# Reading a nanobody interface, one mutant at a time

The target is a DUF2087 domain-containing protein from Ruminococcus, possibly a single domain of it: MTDEKYIRKAENFYDKGKLISYPNKVPVRMIVLKRIAEKFEYGRKYTEKEVNRIIAEQILFSDVALIRRELYQNRFINRLPDCSEYWRE

The starting binder is a 119-residue nanobody: EVQLVESGGGLVQPGGSLRLSCAASGFFLFIYNMSWVRQAPGKGLEWVSYINWDNDKTNYADSVKGRFTISRDNSKNTLYLQMNSLRAEDTASYYCARLRGGPFDPDVWGQGTLVTVSS

Co-folded model of the target and the binder:
């Protein structure tokens, strides 16, 4: 029941399978971030440019850097301190 | 700290019921696929049940189908296993597991809770 409610709320933020805005509520944020994270392969390293491209394919707004930061801060992806490599965690 | 803690095990007669709980801390349970796995004394691990995070689809081992139900309550960050019509062969330590992806890719385990089904 509770799971279904958050997933339904998350669907309000999508148009034709792409995220149209970043939700305010934490549980809904975790859903949309997890869906984006699932586009990354485990065991693969990515440049920041590659990370940005993958994110950009999932969203209809311009702030790719916001989503990249949110994925990192919530531990869906990790990176070297100089941001030269990213990977899914 | 990411942690899973099982509870609800105990001694029960054949035909009885128990509900196991698995409390998650340090992460949101509702965005992970989850499984229950059991280990009978002196035996290997046996997968019991699975729930998909995104669509709530569930799967069960043939040995428990129709008797066990996996569920979760995201407001309590807790996974459950309802076990009905218990049999002696259900005697085991029961573990919940957080999965990276499919049902055989665990990355976090609990310590287990013992279920003994005996007259």
């Amino acid at each position: 029941m509770t799971d279904e409610k958050y997933i339904r709320k998350a669907e309000n933020f999508y148009d034709k399978g792409k995220l149209i805005s970043y939700p305010n509520k934490v549980p809904v944020r975790m859903i949309v971030l997890k869906r984006i994270a699932e586009k990354f392969e485990y065991g693969r390293k990515y440049t920041e440019k590659e990370v940005n491209r993958i994110i950009a394919e999932q969203i209809l707004f311009s702030d790719v850097a916001l989503i990249r930061r949110e994925l990192y801060q919530n531990r869906f992806i990790n990176r070297l301190p100089d941001c030269s490599e990213y990977w899914r965690e | 700290e990411v942690q899973l803690v099982e509870s609800g095990g105990g001694l029960v007669q054949p035909g009885g019921s128990l509900r196991l709980s698995c409390a998650a801390s340090g992460f949101f349970l509702f965005i992970y696929n989850m499984s229950w796995v059991r280990q009978a004394p002196g035996k290997g691990l046996e997968w019991v049940s699975y729930i998909n995070w995104d669509n709530d689809k569930t799967n069960y081992a043939d040995s428990v189908k129709g008797r066990f139900t996996i569920s979760r309550d995201n407001s309590k960050n807790t996974l459950y296993l309802q076990m009905n019509s218990l049999r002696a062969e259900d005697t085991a330590s029961y573990y919940c597991a957080r999965l990276r992806g499919g049902p055989f890719d665990p990355d976090v385990w609990g310590q287990g809770t013992l279920v003994t089904v005996s007259s």

The site is largely helical, with hydrophobic target residues such as Pro27, Met30 and Ile31 beside charged Lys34, Arg35 and Glu38. Numbering runs sequentially along each chain rather than by an antibody scheme, and all substitutions are in the binder. Every structure and binding outcome here is a computer prediction, not a measurement.

## CDR1 and CDR2 on the helical face

Q: Binder Phe30 rests on target Pro27 and Ile31, while binder Asp56 lies near target Asp3. What do F30L and D56A do to the starting design?

A: They are predicted to improve binding, and this mutant becomes the current lead. Leu30 keeps both contacts and adds target Tyr6 and Ile7, which binder Trp53 now also reaches. A better hydrophobic fit and relief of charge repulsion may both contribute.

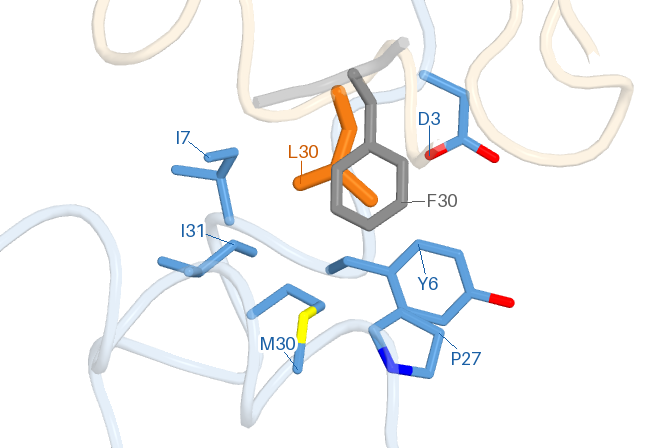
F30L near target Ile7, Pro27 and Ile31, with the old side chain gray, the new one orange and target residues blue. Throughout, dashed lines are the polar contacts of just the one model drawn; the text goes by what most predictions agree on, which may be fewer bonds.

Q: Binder Asp54 forms a salt bridge with target Arg35 but sits near Glu38, and binder Arg100 leans on target Tyr42. How do D54K and R100F fare?

A: The pair is predicted to impair binding sharply. Lys54 pairs with Glu38 instead, Phe100 only grazes Tyr42, and binder Trp53 loses its contacts with Arg35 and Glu38. The new salt bridge apparently cannot offset those losses.

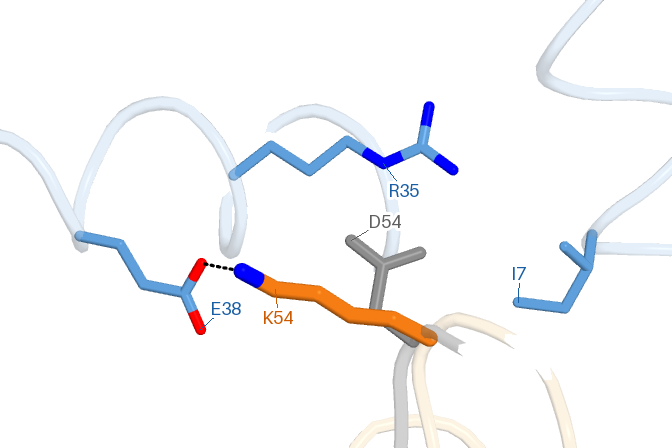
D54K beside target Arg35 and Glu38.

Q: Binder Phe28 touches target Val26 and Met30. Binder Trp53 spans target Ile7, Ile31, Lys34, Arg35 and Glu38, hydrogen bonding to the last. What follows from F28H and W53F?

A: Predicted binding is greatly impaired. His28 keeps only Met30, and Phe53 only Lys34. Phenylalanine is smaller than tryptophan and has no side-chain hydrogen bond donor, which may explain much of the drop.

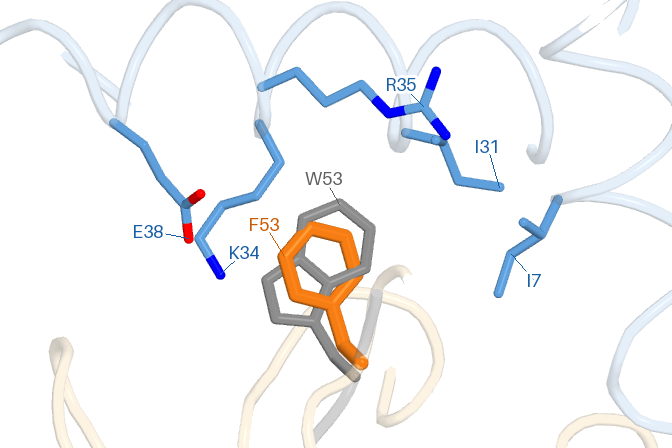
W53F among target Ile7, Ile31, Lys34, Arg35 and Glu38.

## The CDR1 loop and its neighbors

Q: Binder Ile31 nestles against target Met30, Ile31, Lys34 and Phe76, with a backbone hydrogen bond to Lys34, which binder Tyr32 just brushes. What about I31F with Y32W?

A: This mutant is predicted to impair binding severely. It has no reliable docked position, so its contacts cannot be read. An aromatic ring may be too bulky for the space isoleucine fills, though either substitution could be responsible.

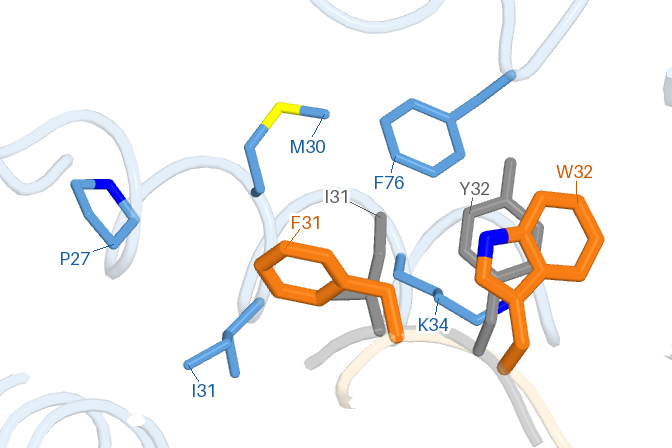
I31F and Y32W near target Met30, Ile31, Lys34 and Phe76.

Q: Binder Ile31 and Trp53 both contact target Ile31 and Lys34. What happens with I31Y and W53I?

A: A large impairment of binding is predicted, and the model cannot place the mutant with confidence. Position 31 again grows, while position 53 loses its ring and hydrogen bond donor. Either could disturb the shared packing.

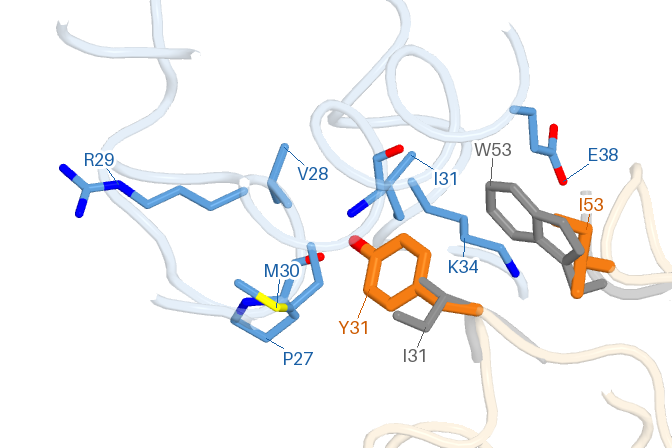
I31Y and W53I overlaid on the earlier design's pose, near target Met30, Ile31, Lys34 and Glu38.

Q: Binder Phe28 lies on target Val26 and Met30, and binder Trp53 reaches from target Ile7 to Glu38. How do F28W and W53Y compare?

A: Predicted binding is essentially unchanged, so the current lead stays. Trp28 adds target Pro27. Tyr53 covers less surface but still touches Lys34 and hydrogen bonds to Glu38, suggesting that an aromatic donor can serve here, at least alongside Trp28.

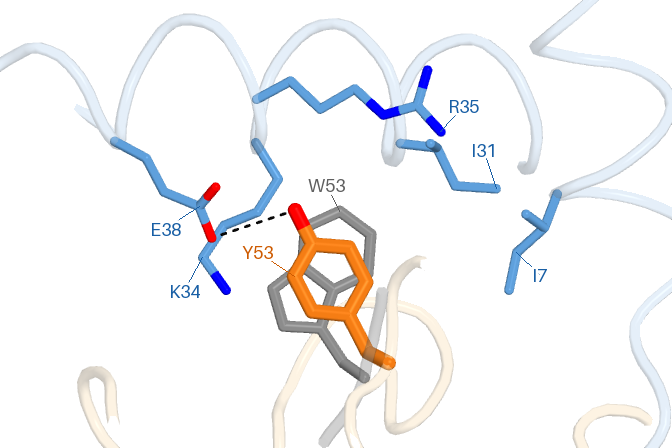
W53Y facing target Ile31, Lys34 and Glu38.

Q: Suppose F28W is paired with Y32N, replacing the binder phenylalanine on target Val26 and Met30 and the tyrosine that skims target Lys34. What then?

A: The combination is predicted to improve binding, and both substitutions enter the current lead. Trp28 again adds target Pro27, while Asn32 remains at the fringe of Lys34. The extra packing may help, but the contacts reveal no role for Asn32.

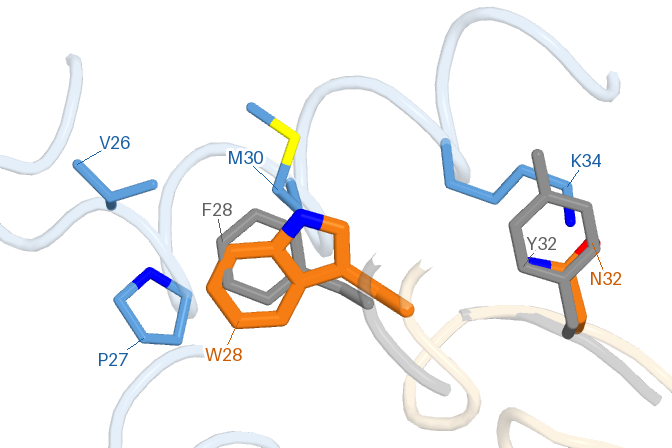
F28W and Y32N near target Val26, Pro27, Met30 and Lys34.

Q: Binder Asn32 hardly meets target Lys34, and Gly101 in the binder's CDR3 has no lasting target contact. What is the effect of N32H and G101A?

A: Binding is predicted to stay about level, and neither substitution is kept. His32 is just as peripheral, while Ala101 gains a contact with target Tyr42. An added contact evidently need not bring a net benefit.

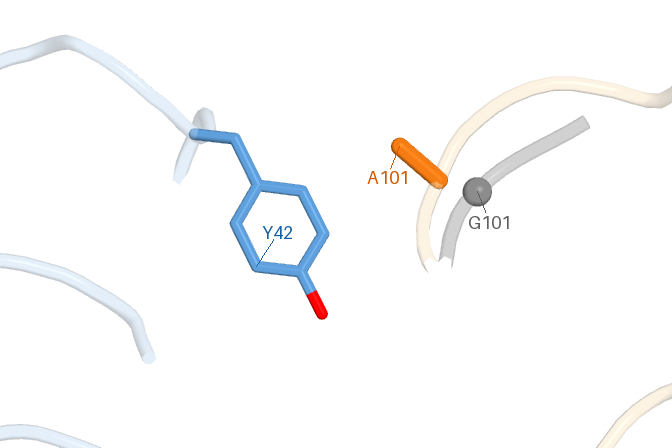
G101A beside target Tyr42.

Q: Binder Trp28 covers target Val26, Pro27 and Met30, whereas binder Ile51 makes no consistent target contact. Where do W28P and I51Q take the design?

A: They are predicted to improve binding, giving a new current lead. Neither new residue steadily touches the target. Elsewhere, binder Leu30 and Asn74 gain packing against target Glu4, and binder Ala56 against target Thr2, though binder Arg72 loses a salt bridge to Glu4. Proline's rigidity or Gln51 might reposition the loops, but the contacts do not settle the cause.

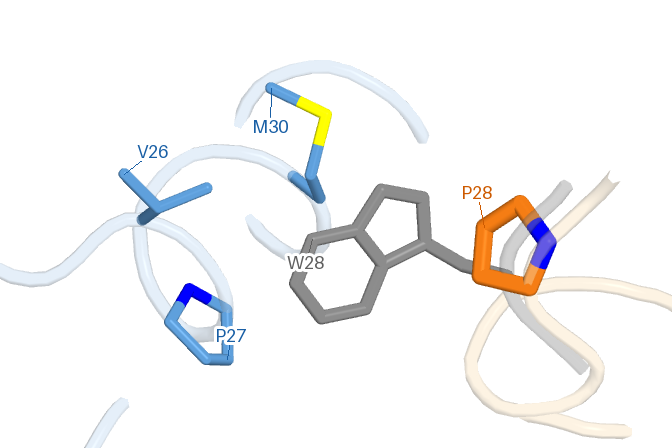
W28P near target Val26, Pro27 and Met30.

## Binder position 30 and the CDR2 tip

Q: Binder Asp54 pairs with target Arg35, now with target Glu11 nearby, and binder Gly101 lightly touches target Tyr42. What comes of D54Y and G101M?

A: Predicted binding is heavily impaired, and no dependable complex emerges. Tyrosine cannot make the salt bridge, and both substitutions add bulk, so lost attraction and crowding are each plausible.

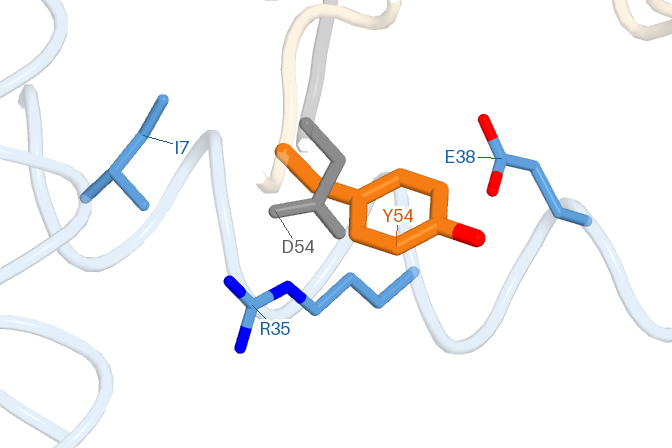
D54Y near target Ile7, Arg35 and Glu38.

Q: Binder Leu30 fits against target Glu4, Ile7, Pro27 and Ile31, and binder Trp53 shares Ile7 and Ile31 while bonding to target Glu38. What do L30I and W53Y do?

A: Together they are predicted to impair binding greatly, leaving the docking uncertain. Tyr53 was tolerated earlier, which casts suspicion on isoleucine's branching close to the backbone. However, that earlier mutant had Trp28, so Tyr53 may also matter here.

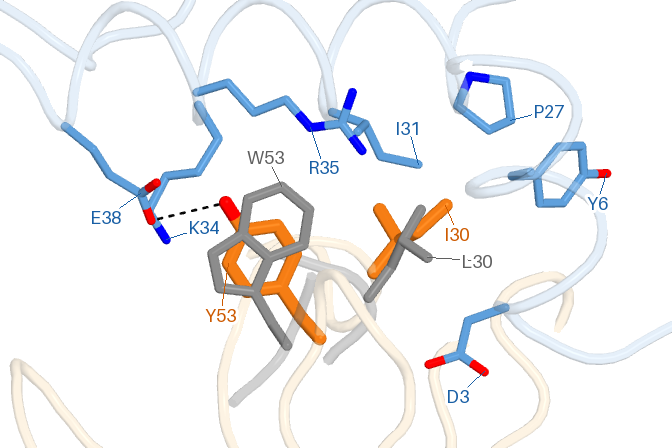
L30I and W53Y near target Pro27, Ile31, Lys34 and Glu38.

Q: Binder Leu30 touches target Glu4, Ile7, Pro27 and Ile31, and binder Ala56 rests on target Thr2. What if L30F and A56D restore the starting residues?

A: The reversal is predicted to impair binding substantially. Phe30 trades Glu4 and Ile7 for target Asp3, and Asp56 holds no steady contact. Binder Trp53 also loses Ile7, and binder Asn74 loses its hydrogen bond to Glu4. This supports the original pairing of leucine and alanine without separating their roles.

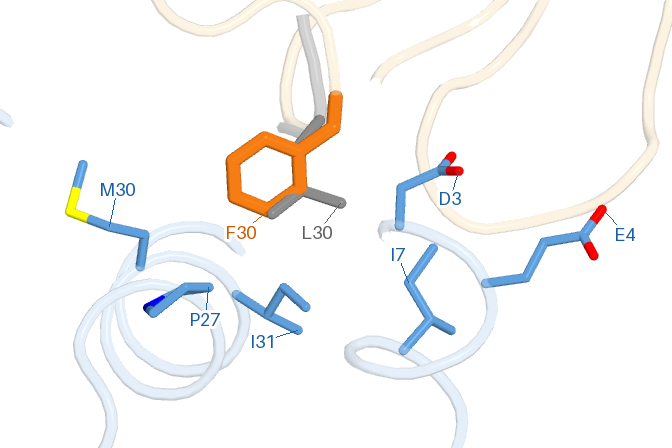
L30F near target Asp3, Glu4, Ile7, Pro27 and Ile31.

Q: Binder Trp53 lies across the target helices and bonds to Glu38, while binder Asp54 pairs with target Arg35. How do W53D and D54E perform?

A: A steep impairment of binding is predicted, with no trustworthy binding geometry. Asp53 probably gives up the broad packing and brings a negative charge toward Glu38. The longer Glu54 may add to the trouble.

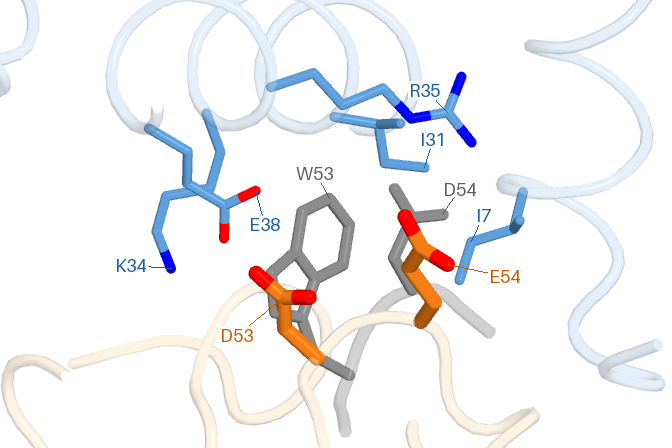
W53D and D54E overlaid on the earlier design's pose, near target Lys34, Arg35 and Glu38.

Q: Binder Leu30 links target Glu4 and Ile7 with Pro27 and Ile31. Binder Arg100 meets target Tyr42 through packing and a backbone hydrogen bond. What about L30Y and R100A?

A: These are predicted to impair binding by a wide margin. Tyr30 hydrogen bonds to the Pro27 backbone but leaves Glu4 and Ile7. Ala100 retains the backbone bond to Tyr42 without the packing. Lost surface contact at either position may outweigh the new bond.

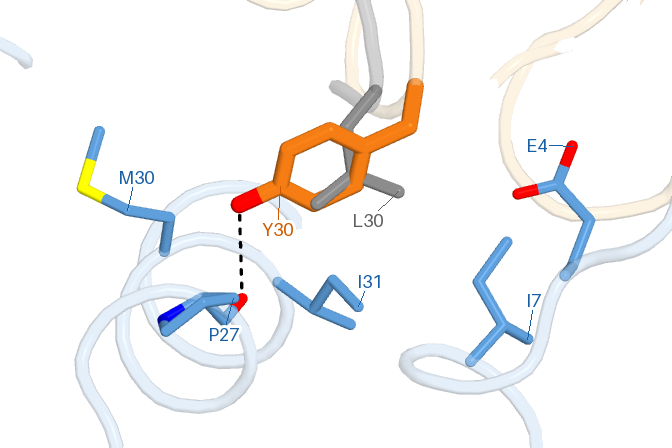
L30Y near target Glu4, Ile7, Pro27 and Ile31.

Q: Binder Leu30 sits on target Ile7, Pro27 and Ile31, and binder Asp54 answers the charge of target Arg35. What results from L30N and D54N?

A: Predicted binding is strongly impaired, and the mutant's placement is unresolved. The sizes change little, so chemistry is the likelier cause: Asn30 is polar against a hydrophobic patch, and Asn54 lacks the charge for a salt bridge.

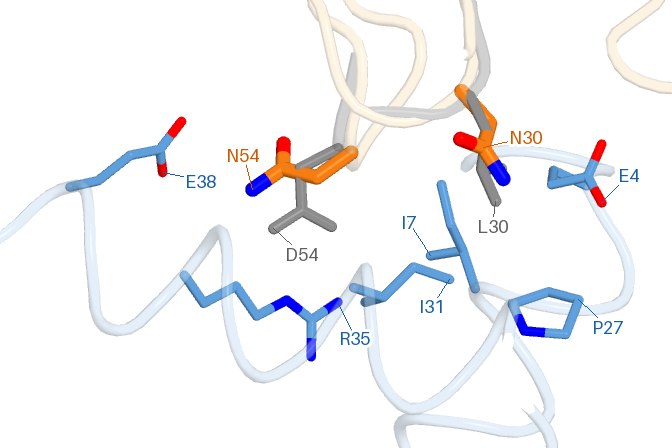
L30N and D54N overlaid on the earlier design's pose, near target Ile7, Pro27, Ile31 and Arg35.

Q: With binder Leu30 on that same patch and binder Asp54 paired to target Arg35, what do L30Q and D54E bring?

A: They are predicted to impair binding severely. Gln30 touches only target Tyr6, and binder Asn74 loses its hydrogen bond to target Glu4. Glu54 preserves the salt bridge but approaches the like charge of target Glu38. Keeping the bridge seems insufficient once the hydrophobic packing goes.

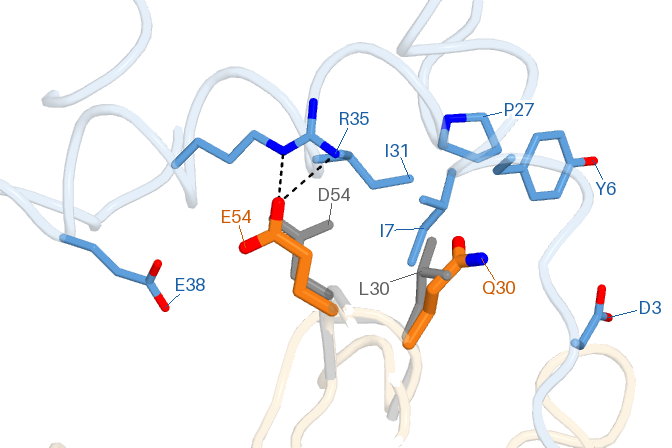
L30Q and D54E near target Tyr6, Ile31, Arg35 and Glu38.

Q: Binder Leu30 contacts target Glu4, Ile7, Pro27 and Ile31, and binder Asp54 lies near target Glu11 while pairing with Arg35. How do L30Y and D54S fare?

A: Here the predicted impairment of binding is large, and the nanobody shifts on the target. Tyr30 bonds to the Pro27 backbone and gains target Met30, but loses Glu4 and Ile7. Ser54 merely brushes Ile7, and binder Ala56 and Asn74 leave target Thr2 and Glu4. Losing both the leucine's fit and the salt bridge probably unseats the loops.

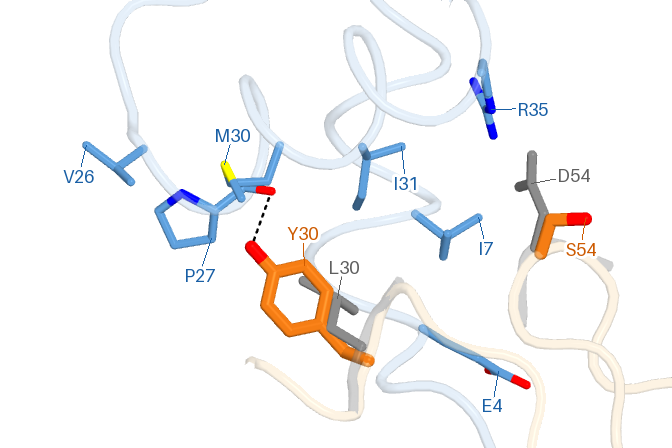
L30Y and D54S near target Ile7, Pro27, Met30, Ile31 and Arg35.

## The interface as a whole

The best design carries F28P, F30L, Y32N, I51Q and D56A. It is predicted to bind far better than the start, with a confidently modelled interface.

Its sequence is: EVQLVESGGGLVQPGGSLRLSCAASGFPLLINNMSWVRQAPGKGLEWVSYQNWDNAKTNYADSVKGRFTISRDNSKNTLYLQMNSLRAEDTASYYCARLRGGPFDPDVWGQGTLVTVSS

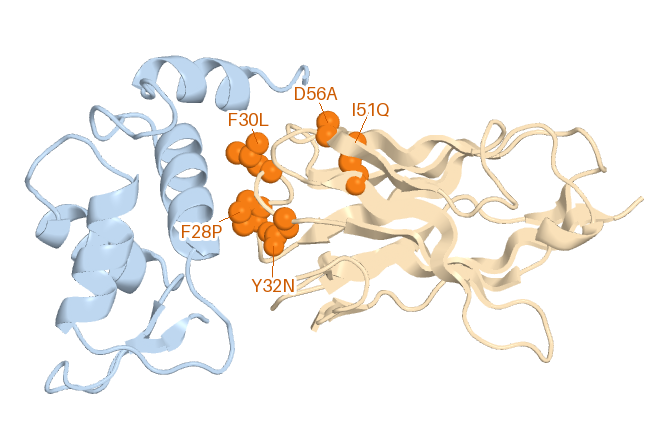
The final complex, with the target pale blue, the binder pale orange and side chains that differ from the start as orange spheres.

Because substitutions came in pairs, individual preferences remain inferences. The predictions favor a core of three hydrophobic binder residues: Leu30 against target Ile7, Pro27 and Ile31; Ile31 against target Met30, Ile31, Lys34 and Phe76; and Trp53 as a broad aromatic that donates a hydrogen bond to target Glu38.

Around that core, they favor a short acidic side chain at binder position 54 for target Arg35, a small neutral one at 56 near the target's acidic N-terminus, Asn74 for target Glu4, and Arg100 along target Tyr42. Binder positions 28, 32 and 51 need little direct contact.

The predictions argue against aromatic or polar residues at binder position 30, and perhaps isoleucine too. They also disfavor rings at 31, losing the aromatic donor at 53, and removing or reversing the charge at 54.